The target is an oxidoreductase from Myxococcota, or possibly one domain of it, that is probably involved in sulfite reduction. The site is made mostly of loops, with leucine, alanine and histidine side chains lying beside accessible backbone groups.

Target sequence: MANPSTPEAPELHPGARRIIRVGAAGKPEIVIDHWQRLVDGDPFPSLNALPVLVSLERAEQERPALEHRLGTWGIWLAGDADPEQVAARVLDRALVAIAVTKFTDGRHYSLARLLRERYGFRGELRAFGDVLPDQLSYMRRCGYTSFELARGKSLETGLRCLDAFSVSYQGNTEDPRPLYRRRG

The starting design is a minibinder of 70 residues that meets this site with its second and third helices.

Starting sequence: RSPLEEIKEFFEEEFAGPESPSPNAGEFKEALRKIMRRLESGKADEEEKEELYESFQEIKKILLEEKRAQ

Folding the sequences together gives this model.
Amino acid sequence: MANPSTPEAPELHPGARRIIRVGAAGKPEIVIDHWQRLVDGDPFPSLNALPVLVSLERAEQERPALEHRLGTWGIWLAGDADPEQVAARVLDRALVAIAVTKFTDGRHYSLARLLRERYGFRGELRAFGDVLPDQLSYMRRCGYTSFELARGKSLETGLRCLDAFSVSYQGNTEDPRPLYRRRG
Amino acid sequence: RSPLEEIKEFFEEEFAGPESPSPNAGEFKEALRKIMRRLESGKADEEEKEELYESFQEIKKILLEEKRAQ
């Protein structure tokens, strides 16, 4: 979290948070995100208009309840989910989020790329969990369009990382492995 | 001004014009459309109409406060 507090406007609902989103014009921006990611068993938010993210299993089990909400709903997936098994079940959502359990685990990159390129997902594709600023450019190349950074990470640094690679992106893609290998 | 007219006016102010995207407000756009459609249908009873209007007021409060925070 680059800026740990909203200056004197805490009256937003408790689940509001700042993220980086790449809008339709292609420019990354820090925006306030209202999506409520639920673990299985969490009650839906009392404000019926809040958009919610649920697991694929919960979405299929509770679809009538989700459809009755005023707010839209989306699906989150484990980073190791099998793209062939999940793609048809998520393609119609406005938002699909993919969990990054550890930054050194790259399976989520393949899932994101396949959803976008092979299966044609056209909605917002989000990364959350162990998401580090220096990986955002590669995540964007894999098809991600919004990012919840790991706790304590600077959103402004994330924006700079996305800008730093945008000029050189067209003909050659830098491998971010040096950054994610800094622990080893 | 009726509740439906108030909601429509707010929606047009927030989302009208193809040149004025509101990325911070997009998450609520579909909820506002559902509220308007349900009210326009004539099928909501008085209790549901009150709940829909309350939901609109909460969305409006969030979006206005978000603008002040930015």
């Amino acid at each position: 979290m680059a800026n740990p507090s909203t200056p004197e406007a805490p009256e937003l609902h408790p689940g509001a948070r700042r993220i980086i989103r790449v809008g339709a014009a292609g420019k990354p921006e820090i925006v306030i995100d209202h999506w409520q990611r639920l673990v299985d068993g969490d009650p839906f938010p009392s404000l019926n208009a809040l958009p919610v993210l649920v697991s694929l299993e919960r979405a299929e089990q509770e679809r009538p309840a989700l459809e009755h909400r005023l707010g839209t709903w989306g699906i989150w997936l484990a980073g190791d989910a099998d793209p062939e098994q999940v793609a048809a079940r998520v393609l119609d959502r406005a938002l699909v989020a993919i969990a990054v359990t550890k930054f050194t685990d790259g399976r989520h990159y393949s899932l994101a790329r396949l959803l976008r390129e092979r299966y044609g997902f056209r909605g917002e594709l989000r990364a959350f969990g162990d998401v580090l600023p220096d990986q955002l450019s590669y995540m964007r190349r894999c098809g991600y369009t919004s990012f919840e950074l790991a706790r304590g990470k600077s959103l402004e640094t994330g924006l700079r990382c996305l800008d730093a690679f945008s000029v050189s992106y067209q003909g050659n893609t830098e491998d971010p492995r040096p950054l994610y290998r800094r622990r080893g | 001004r009726s509740p439906l007219e108030e909601i429509k006016e707010f929606f047009e102010e927030e989302f009208a014009g193809p040149e004025s995207p509101s990325p911070n407000a997009g998450e609520f756009k579909e909820a506002l459309r559902k509220i308007m459609r349900r009210l326009e249908s004539g099928k909501a009873d008085e209790e549901e109409k009150e709940e829909l209007y309350e939901s609109f007021q909460e969305i409006k409060k969030i979006l206005l406060e978000e603008k002040r925070a930015q």

All structures and binding outcomes here are predicted by computer, not measured. Each variant makes one or two swaps in the running best, which at first is the starting design.

## Positions 34 and 59

What happens to binding when the binder carries K to R at position 34 and I to F at position 59?

Prediction: Binding probably deteriorates sharply. Beforehand, K34 in helix 2 hydrogen bonds to the backbone of target R69 and leans on L70, while I59 in helix 3 rests against target A49. The variant cannot be placed reliably on the target, so its contacts are unknown. Phenylalanine may be too bulky here, but either swap could be responsible.

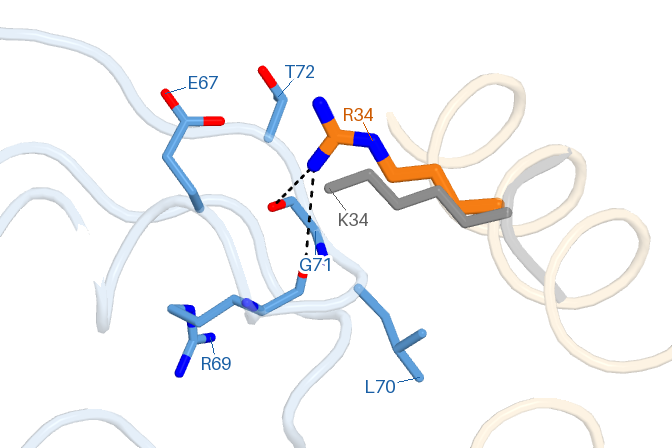
K to R at position 34 near target E67, R69 and L70, with the old side chain gray, the new one orange and target residues blue. Throughout, dashed lines are the polar contacts of just the one model drawn; a bond that most other predictions lack is treated as absent in the text.

## Positions 27 and 65

Would the binder bind better or worse after E to L at position 27 and E to A at position 65?

Prediction: Better. In helix 2, E27 forms a salt bridge with target R21, but also sits near the like-charged D33. Leucine keeps the contacts with target H34 and W35 and adds P51. Position 65 only grazes target L12 either way. Less repulsion and more nonpolar contact at 27 is the likelier explanation, though that swap is not tested alone. Both swaps enter the running best.

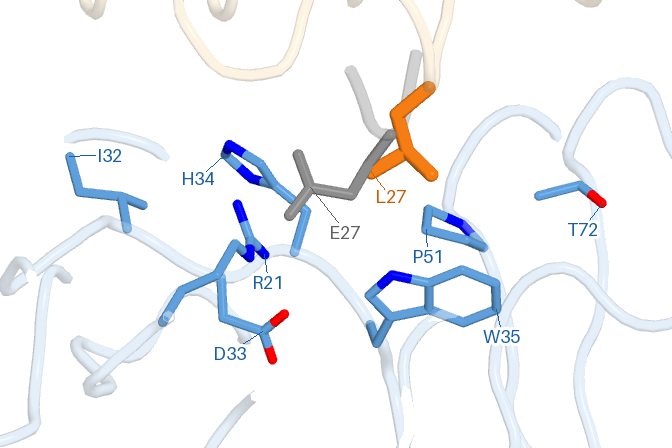
E to L at position 27, with target R21, D33, H34, W35 and P51.

## Position 49

Might the variant with K to Q at position 49 be expected to bind more poorly?

Prediction: No; binding should be similar. Neither side chain at this helix 3 position stays in touch with the target, so the lost charge seems unimportant. The swap is not kept.

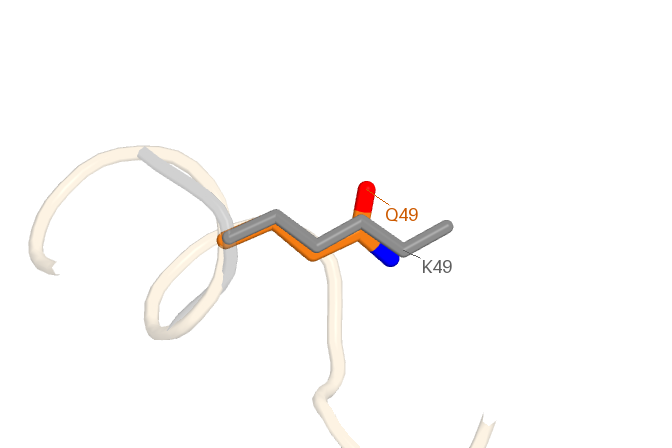
K to Q at position 49, with no target residue close enough to draw.

## Position 66

Is binding impaired by E to L at position 66?

Prediction: Yes, impaired. Late in helix 3, E66 only brushes target L12, I32 and H34. Leucine settles against them, but binder L27 loses its contact with target H34. The local gain may come at the expense of the fit elsewhere, and E66 stays.

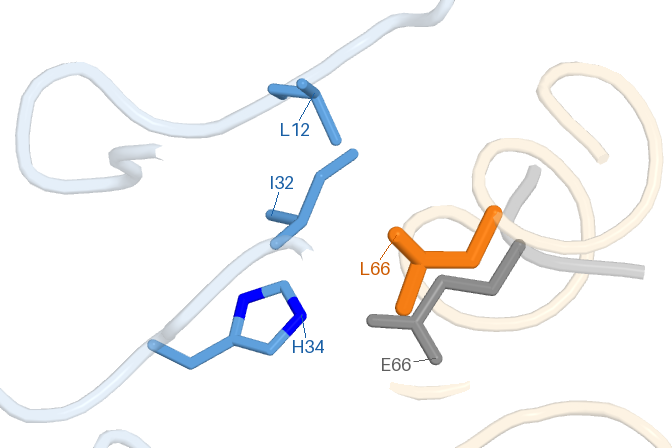
E to L at position 66, with target L12, I32 and H34.

## Position 58

What happens to binding with E to F at position 58?

Prediction: Binding probably improves. In helix 3, glutamate lies against target L47, whereas phenylalanine also reaches H13 and L50. Binder I62 meanwhile shifts from target H13 to H34. A broad, uncharged ring plausibly covers this leucine-rich patch better than a carboxylate, which prefers water. F58 joins the running best.

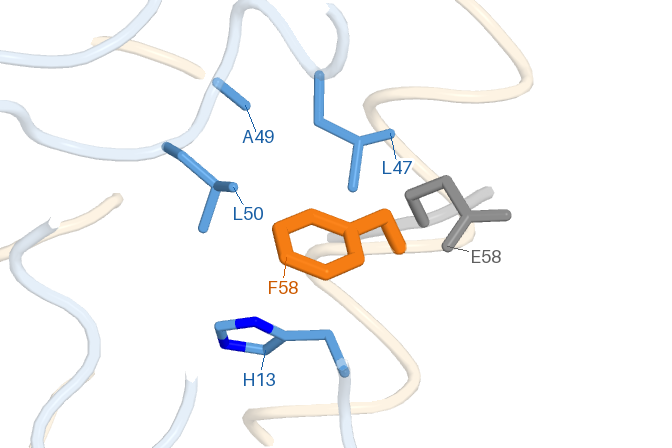
E to F at position 58, with target H13, L47 and L50.

## Positions 28 and 62

Would binding be better or worse after F to E at position 28 and I to Y at position 62?

Prediction: Much worse, apparently. In the running best, F28 in helix 2 covers target H34 and P51, and I62 in helix 3 also meets that histidine. No dependable arrangement emerges for the variant. A charge at 28 and extra bulk at 62 could each spoil the fit, and neither is kept.

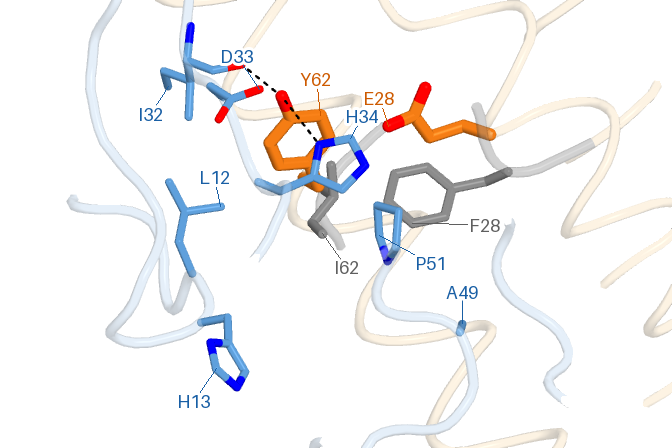
I to Y at position 62 and F to E at position 28, with target L12, H34 and P51.

## Position 61

Might K to R at position 61 be expected to weaken binding?

Prediction: No; binding should be similar. K61 in helix 3 skims target L12, and arginine forms a hydrogen bond to that residue's backbone. The new bond may do little more than replace bonds to water. The running best is unchanged.

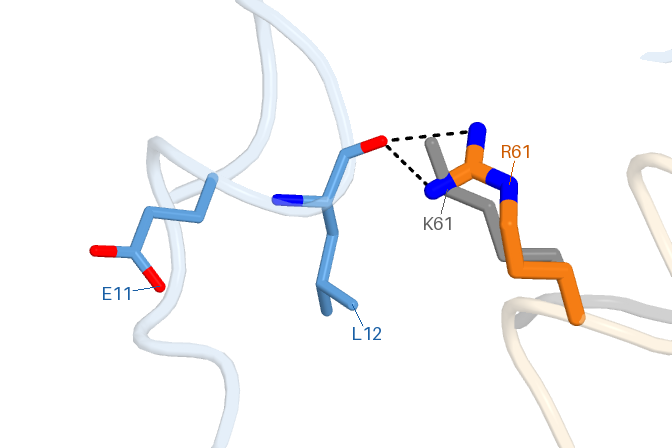
K to R at position 61, with target E11 and L12.

## Positions 58 and 62

Is binding impaired by F to L at position 58 and I to A at position 62?

Prediction: Yes, it is impaired. Leucine still meets target H13, L47 and L50, as phenylalanine does. Isoleucine rests on target H34, but alanine hardly reaches it or L12. Both side chains shrink, so either or both may leave a looser fit. F58 and I62 stay.

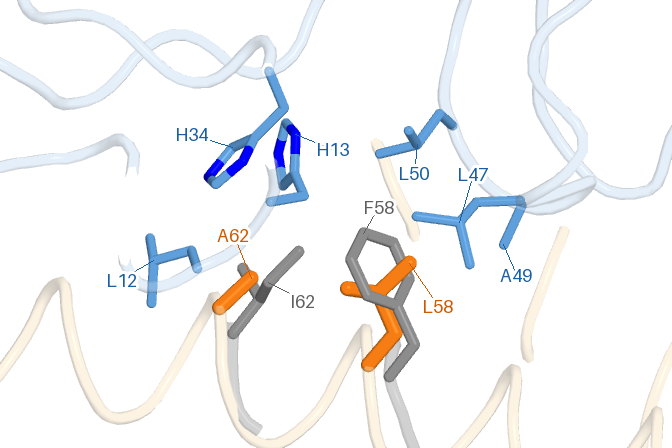
F to L at position 58 and I to A at position 62, with target H13, H34, L47 and L50.

## Positions 30 and 55

What happens when the binder carries E to G at position 30 and S to N at position 55?

Prediction: Binding probably improves. S55 in helix 3 has only glancing contact with target A49 and L70. Asparagine fits against target L47, A49 and L70 and hydrogen bonds to the backbone of N48 and A49. Binder E51 also gains a hydrogen bond to target N48.

In helix 2, position 30 goes from no lasting contact to a faint one with target L70. The contacts thus point to the asparagine, whose amide can both donate and accept hydrogen bonds, but its effect is not isolated. Both swaps are carried forward.

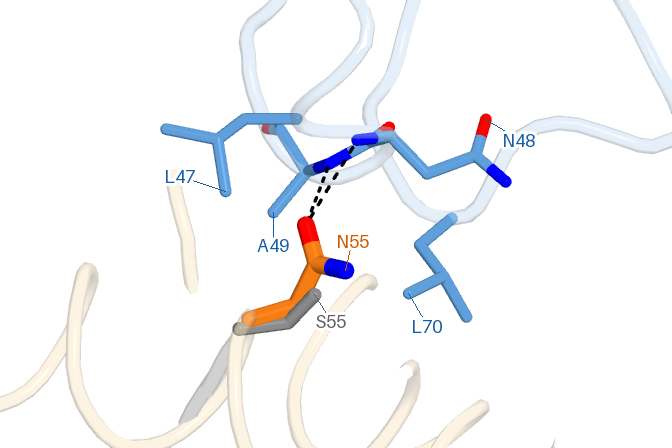
S to N at position 55, with target L47, N48, A49 and L70.

## Positions 28 and 54

Would the binder do better or worse after F to D at position 28 and E to A at position 54?

Prediction: Far worse, apparently. Aspartate gives up the ring's contacts with target H34 and P51, and alanine in helix 3 retains little of glutamate's contact with target L47. Binder N24 also loses its hydrogen bonds to target I32 and H34, and binder L27 leaves target W35. F28 may help seat its neighbours, though the swap at 54 could contribute. Both swaps are dropped.

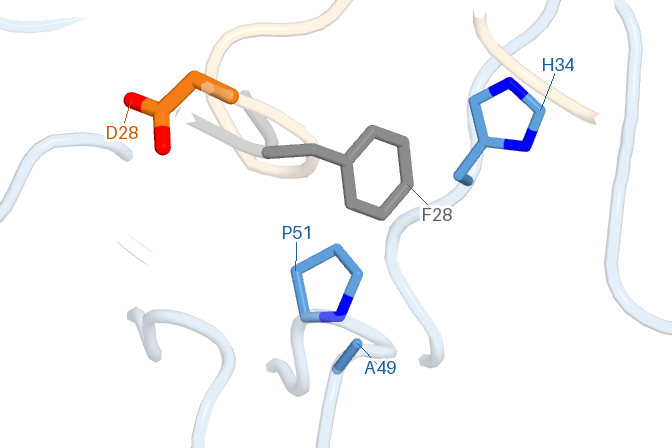
F to D at position 28, with target H34, A49 and P51.

## Positions 49 and 61

Might the variant combining K to Q at position 49 and K to R at position 61 bind more poorly?

Prediction: No; it should bind about as well. Position 49 remains out of contact, and R61 again turns a light touch on target L12 into a backbone hydrogen bond. The pair behaves like each swap alone and is not kept.

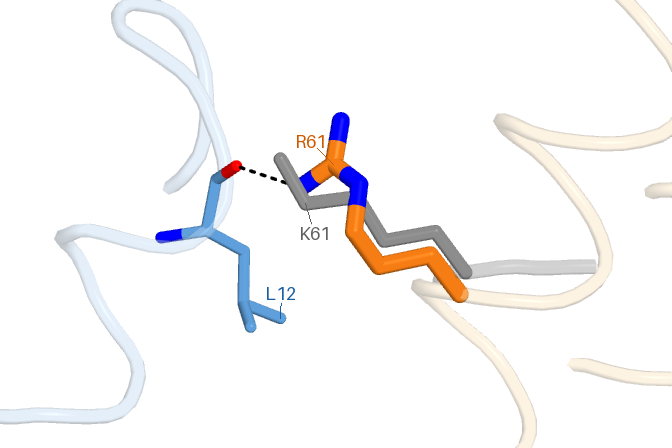
K to R at position 61, with target L12.

## Positions 3 and 49

Is binding impaired by P to Y at position 3 and K to Q at position 49?

Prediction: No, it's preserved. Neither position 3, in helix 1, nor position 49 engages the target before or after. Binder I62 loses a contact with target L12 at no evident cost. The running best stands.

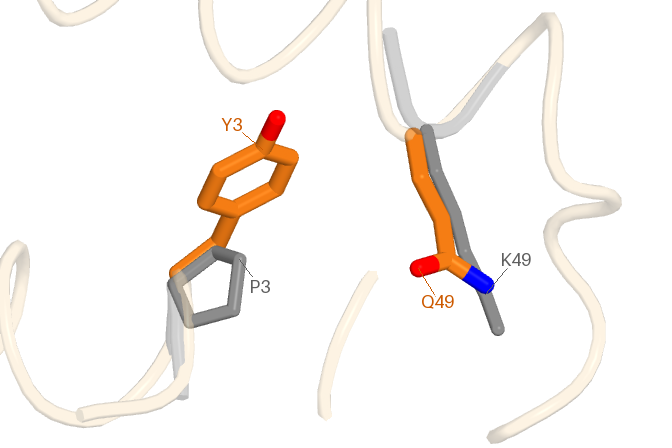
P to Y at position 3 and K to Q at position 49, with no target residue near enough to draw.

## Positions 59 and 62

What happens to binding with I to W at position 59 and I to S at position 62?

Prediction: It probably deteriorates greatly. Where I59 rests on target A49, tryptophan hydrogen bonds to that backbone and lies against target H34 and P51, the very partners binder F28 now loses. Serine gives up most of isoleucine's contact with target L12 and H34, and binder A31 leaves target L70.

Binder P23 and E66 gain contacts with target V31 and I32, respectively, which seem not to compensate. The large ring may displace F28 while serine leaves a gap. Neither swap is kept.

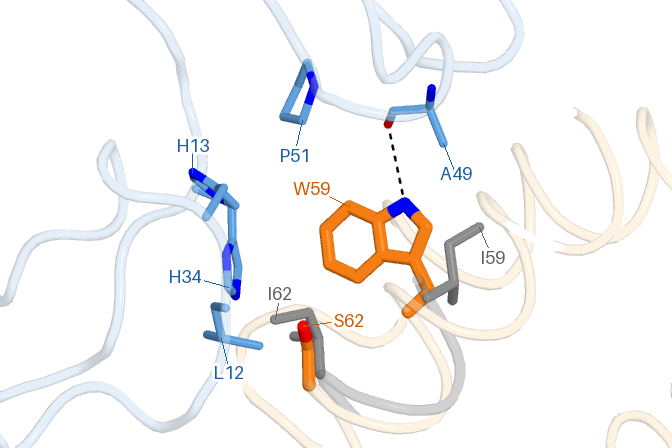
I to W at position 59 and I to S at position 62, with target L12, H34, A49 and P51.

## Positions 24 and 68

Would binding be better or worse after N to E at position 24 and R to A at position 68?

Prediction: Neither, it should be similar. N24, in a binder loop, hydrogen bonds to target H34 and the backbone of I32. Glutamate instead forms a salt bridge with target R21, while binder P23 settles against that arginine and binder K61 against target L12. Position 68 makes no lasting contact either way. Gains and losses may cancel, and the running best stays.

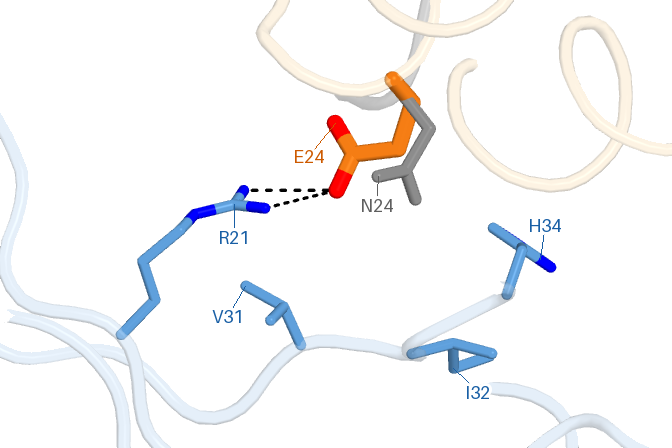
N to E at position 24, with target R21, I32 and H34.

## Positions 51 and 55

Might E to Y at position 51 with N to W at position 55 be expected to weaken binding?

Prediction: Yes, much poorer binding is expected. Tyrosine loses glutamate's hydrogen bond to target N48. Tryptophan covers target L47, N48, A49 and L70, but lacks asparagine's backbone hydrogen bonds. Bulk on this part of helix 3 seems a poor substitute for matched polar groups, and the pair is dropped.

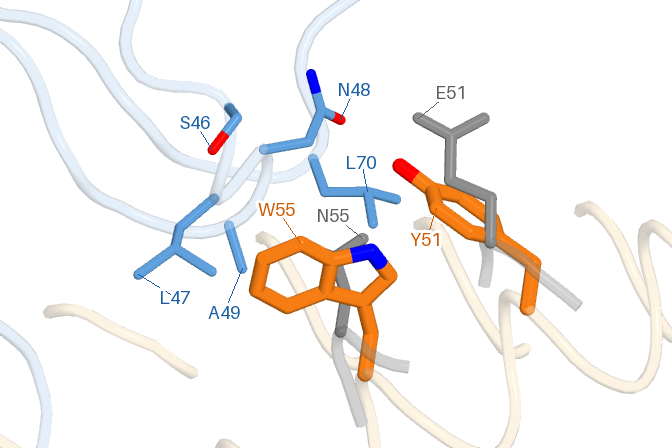
N to W at position 55 and E to Y at position 51, with target L47, N48, A49 and L70.

## Positions 28 and 58

Is binding impaired by F to M at position 28 and F to Y at position 58?

Prediction: Yes, impaired. Methionine loses target H34 and only brushes A49 and P51. Tyrosine keeps phenylalanine's partners, adding target L12 and a hydrogen bond to the backbone of H13. Binder N24, however, loses target H34, and binder I62 loses target L12. The missing ring at 28 is a plausible cause, but tyrosine cannot be cleared. Neither swap is kept.

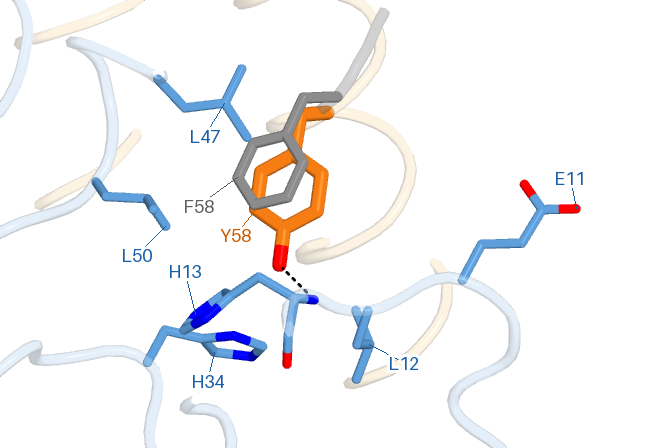
F to Y at position 58, with target L12, H13, L47 and L50.

## What this target wants

The overall best carries E to L at position 27, E to G at position 30, S to N at position 55, E to F at position 58 and E to A at position 65. It is predicted to bind far better than the start, with a confidently modelled interface.

Final sequence: RSPLEEIKEFFEEEFAGPESPSPNAGLFKGALRKIMRRLESGKADEEEKEELYENFQFIKKILLAEKRAQ

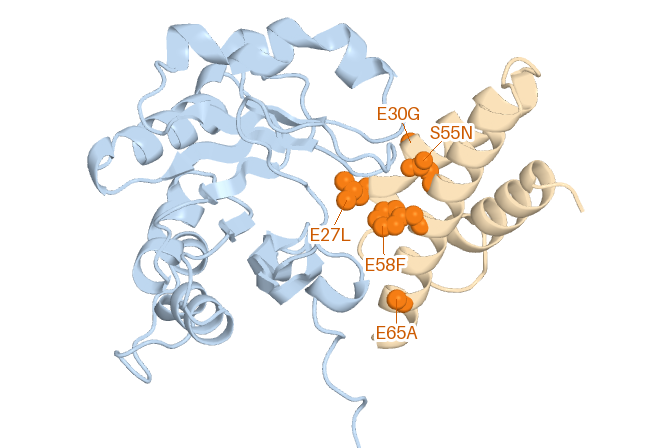
The whole final complex, with the target pale blue, the binder pale orange and side chains that differ from the start as orange spheres.

The predictions favor nonpolar cover for two patches: binder L27, F28 and I62 around target H34, and binder F58 across target H13, L47 and L50. Binder I59 supplies a modestly sized side chain against target A49, while binder A31, K34, I35 and L52 surround target L70.

They also favor polar partners for the target's N48 and A49 loop, with asparagine at binder position 55 and glutamate at 51. Binder positions 3, 24, 49, 61 and 68 tolerate the swaps tried.

The predictions disfavor leucine at binder position 66. Judging only from paired swaps, they also disfavor replacing F28, especially with an acidic residue, putting large rings at 55 or 59, and making I62 much smaller or larger. What they reward most is added contact that leaves the rest of the interface seated.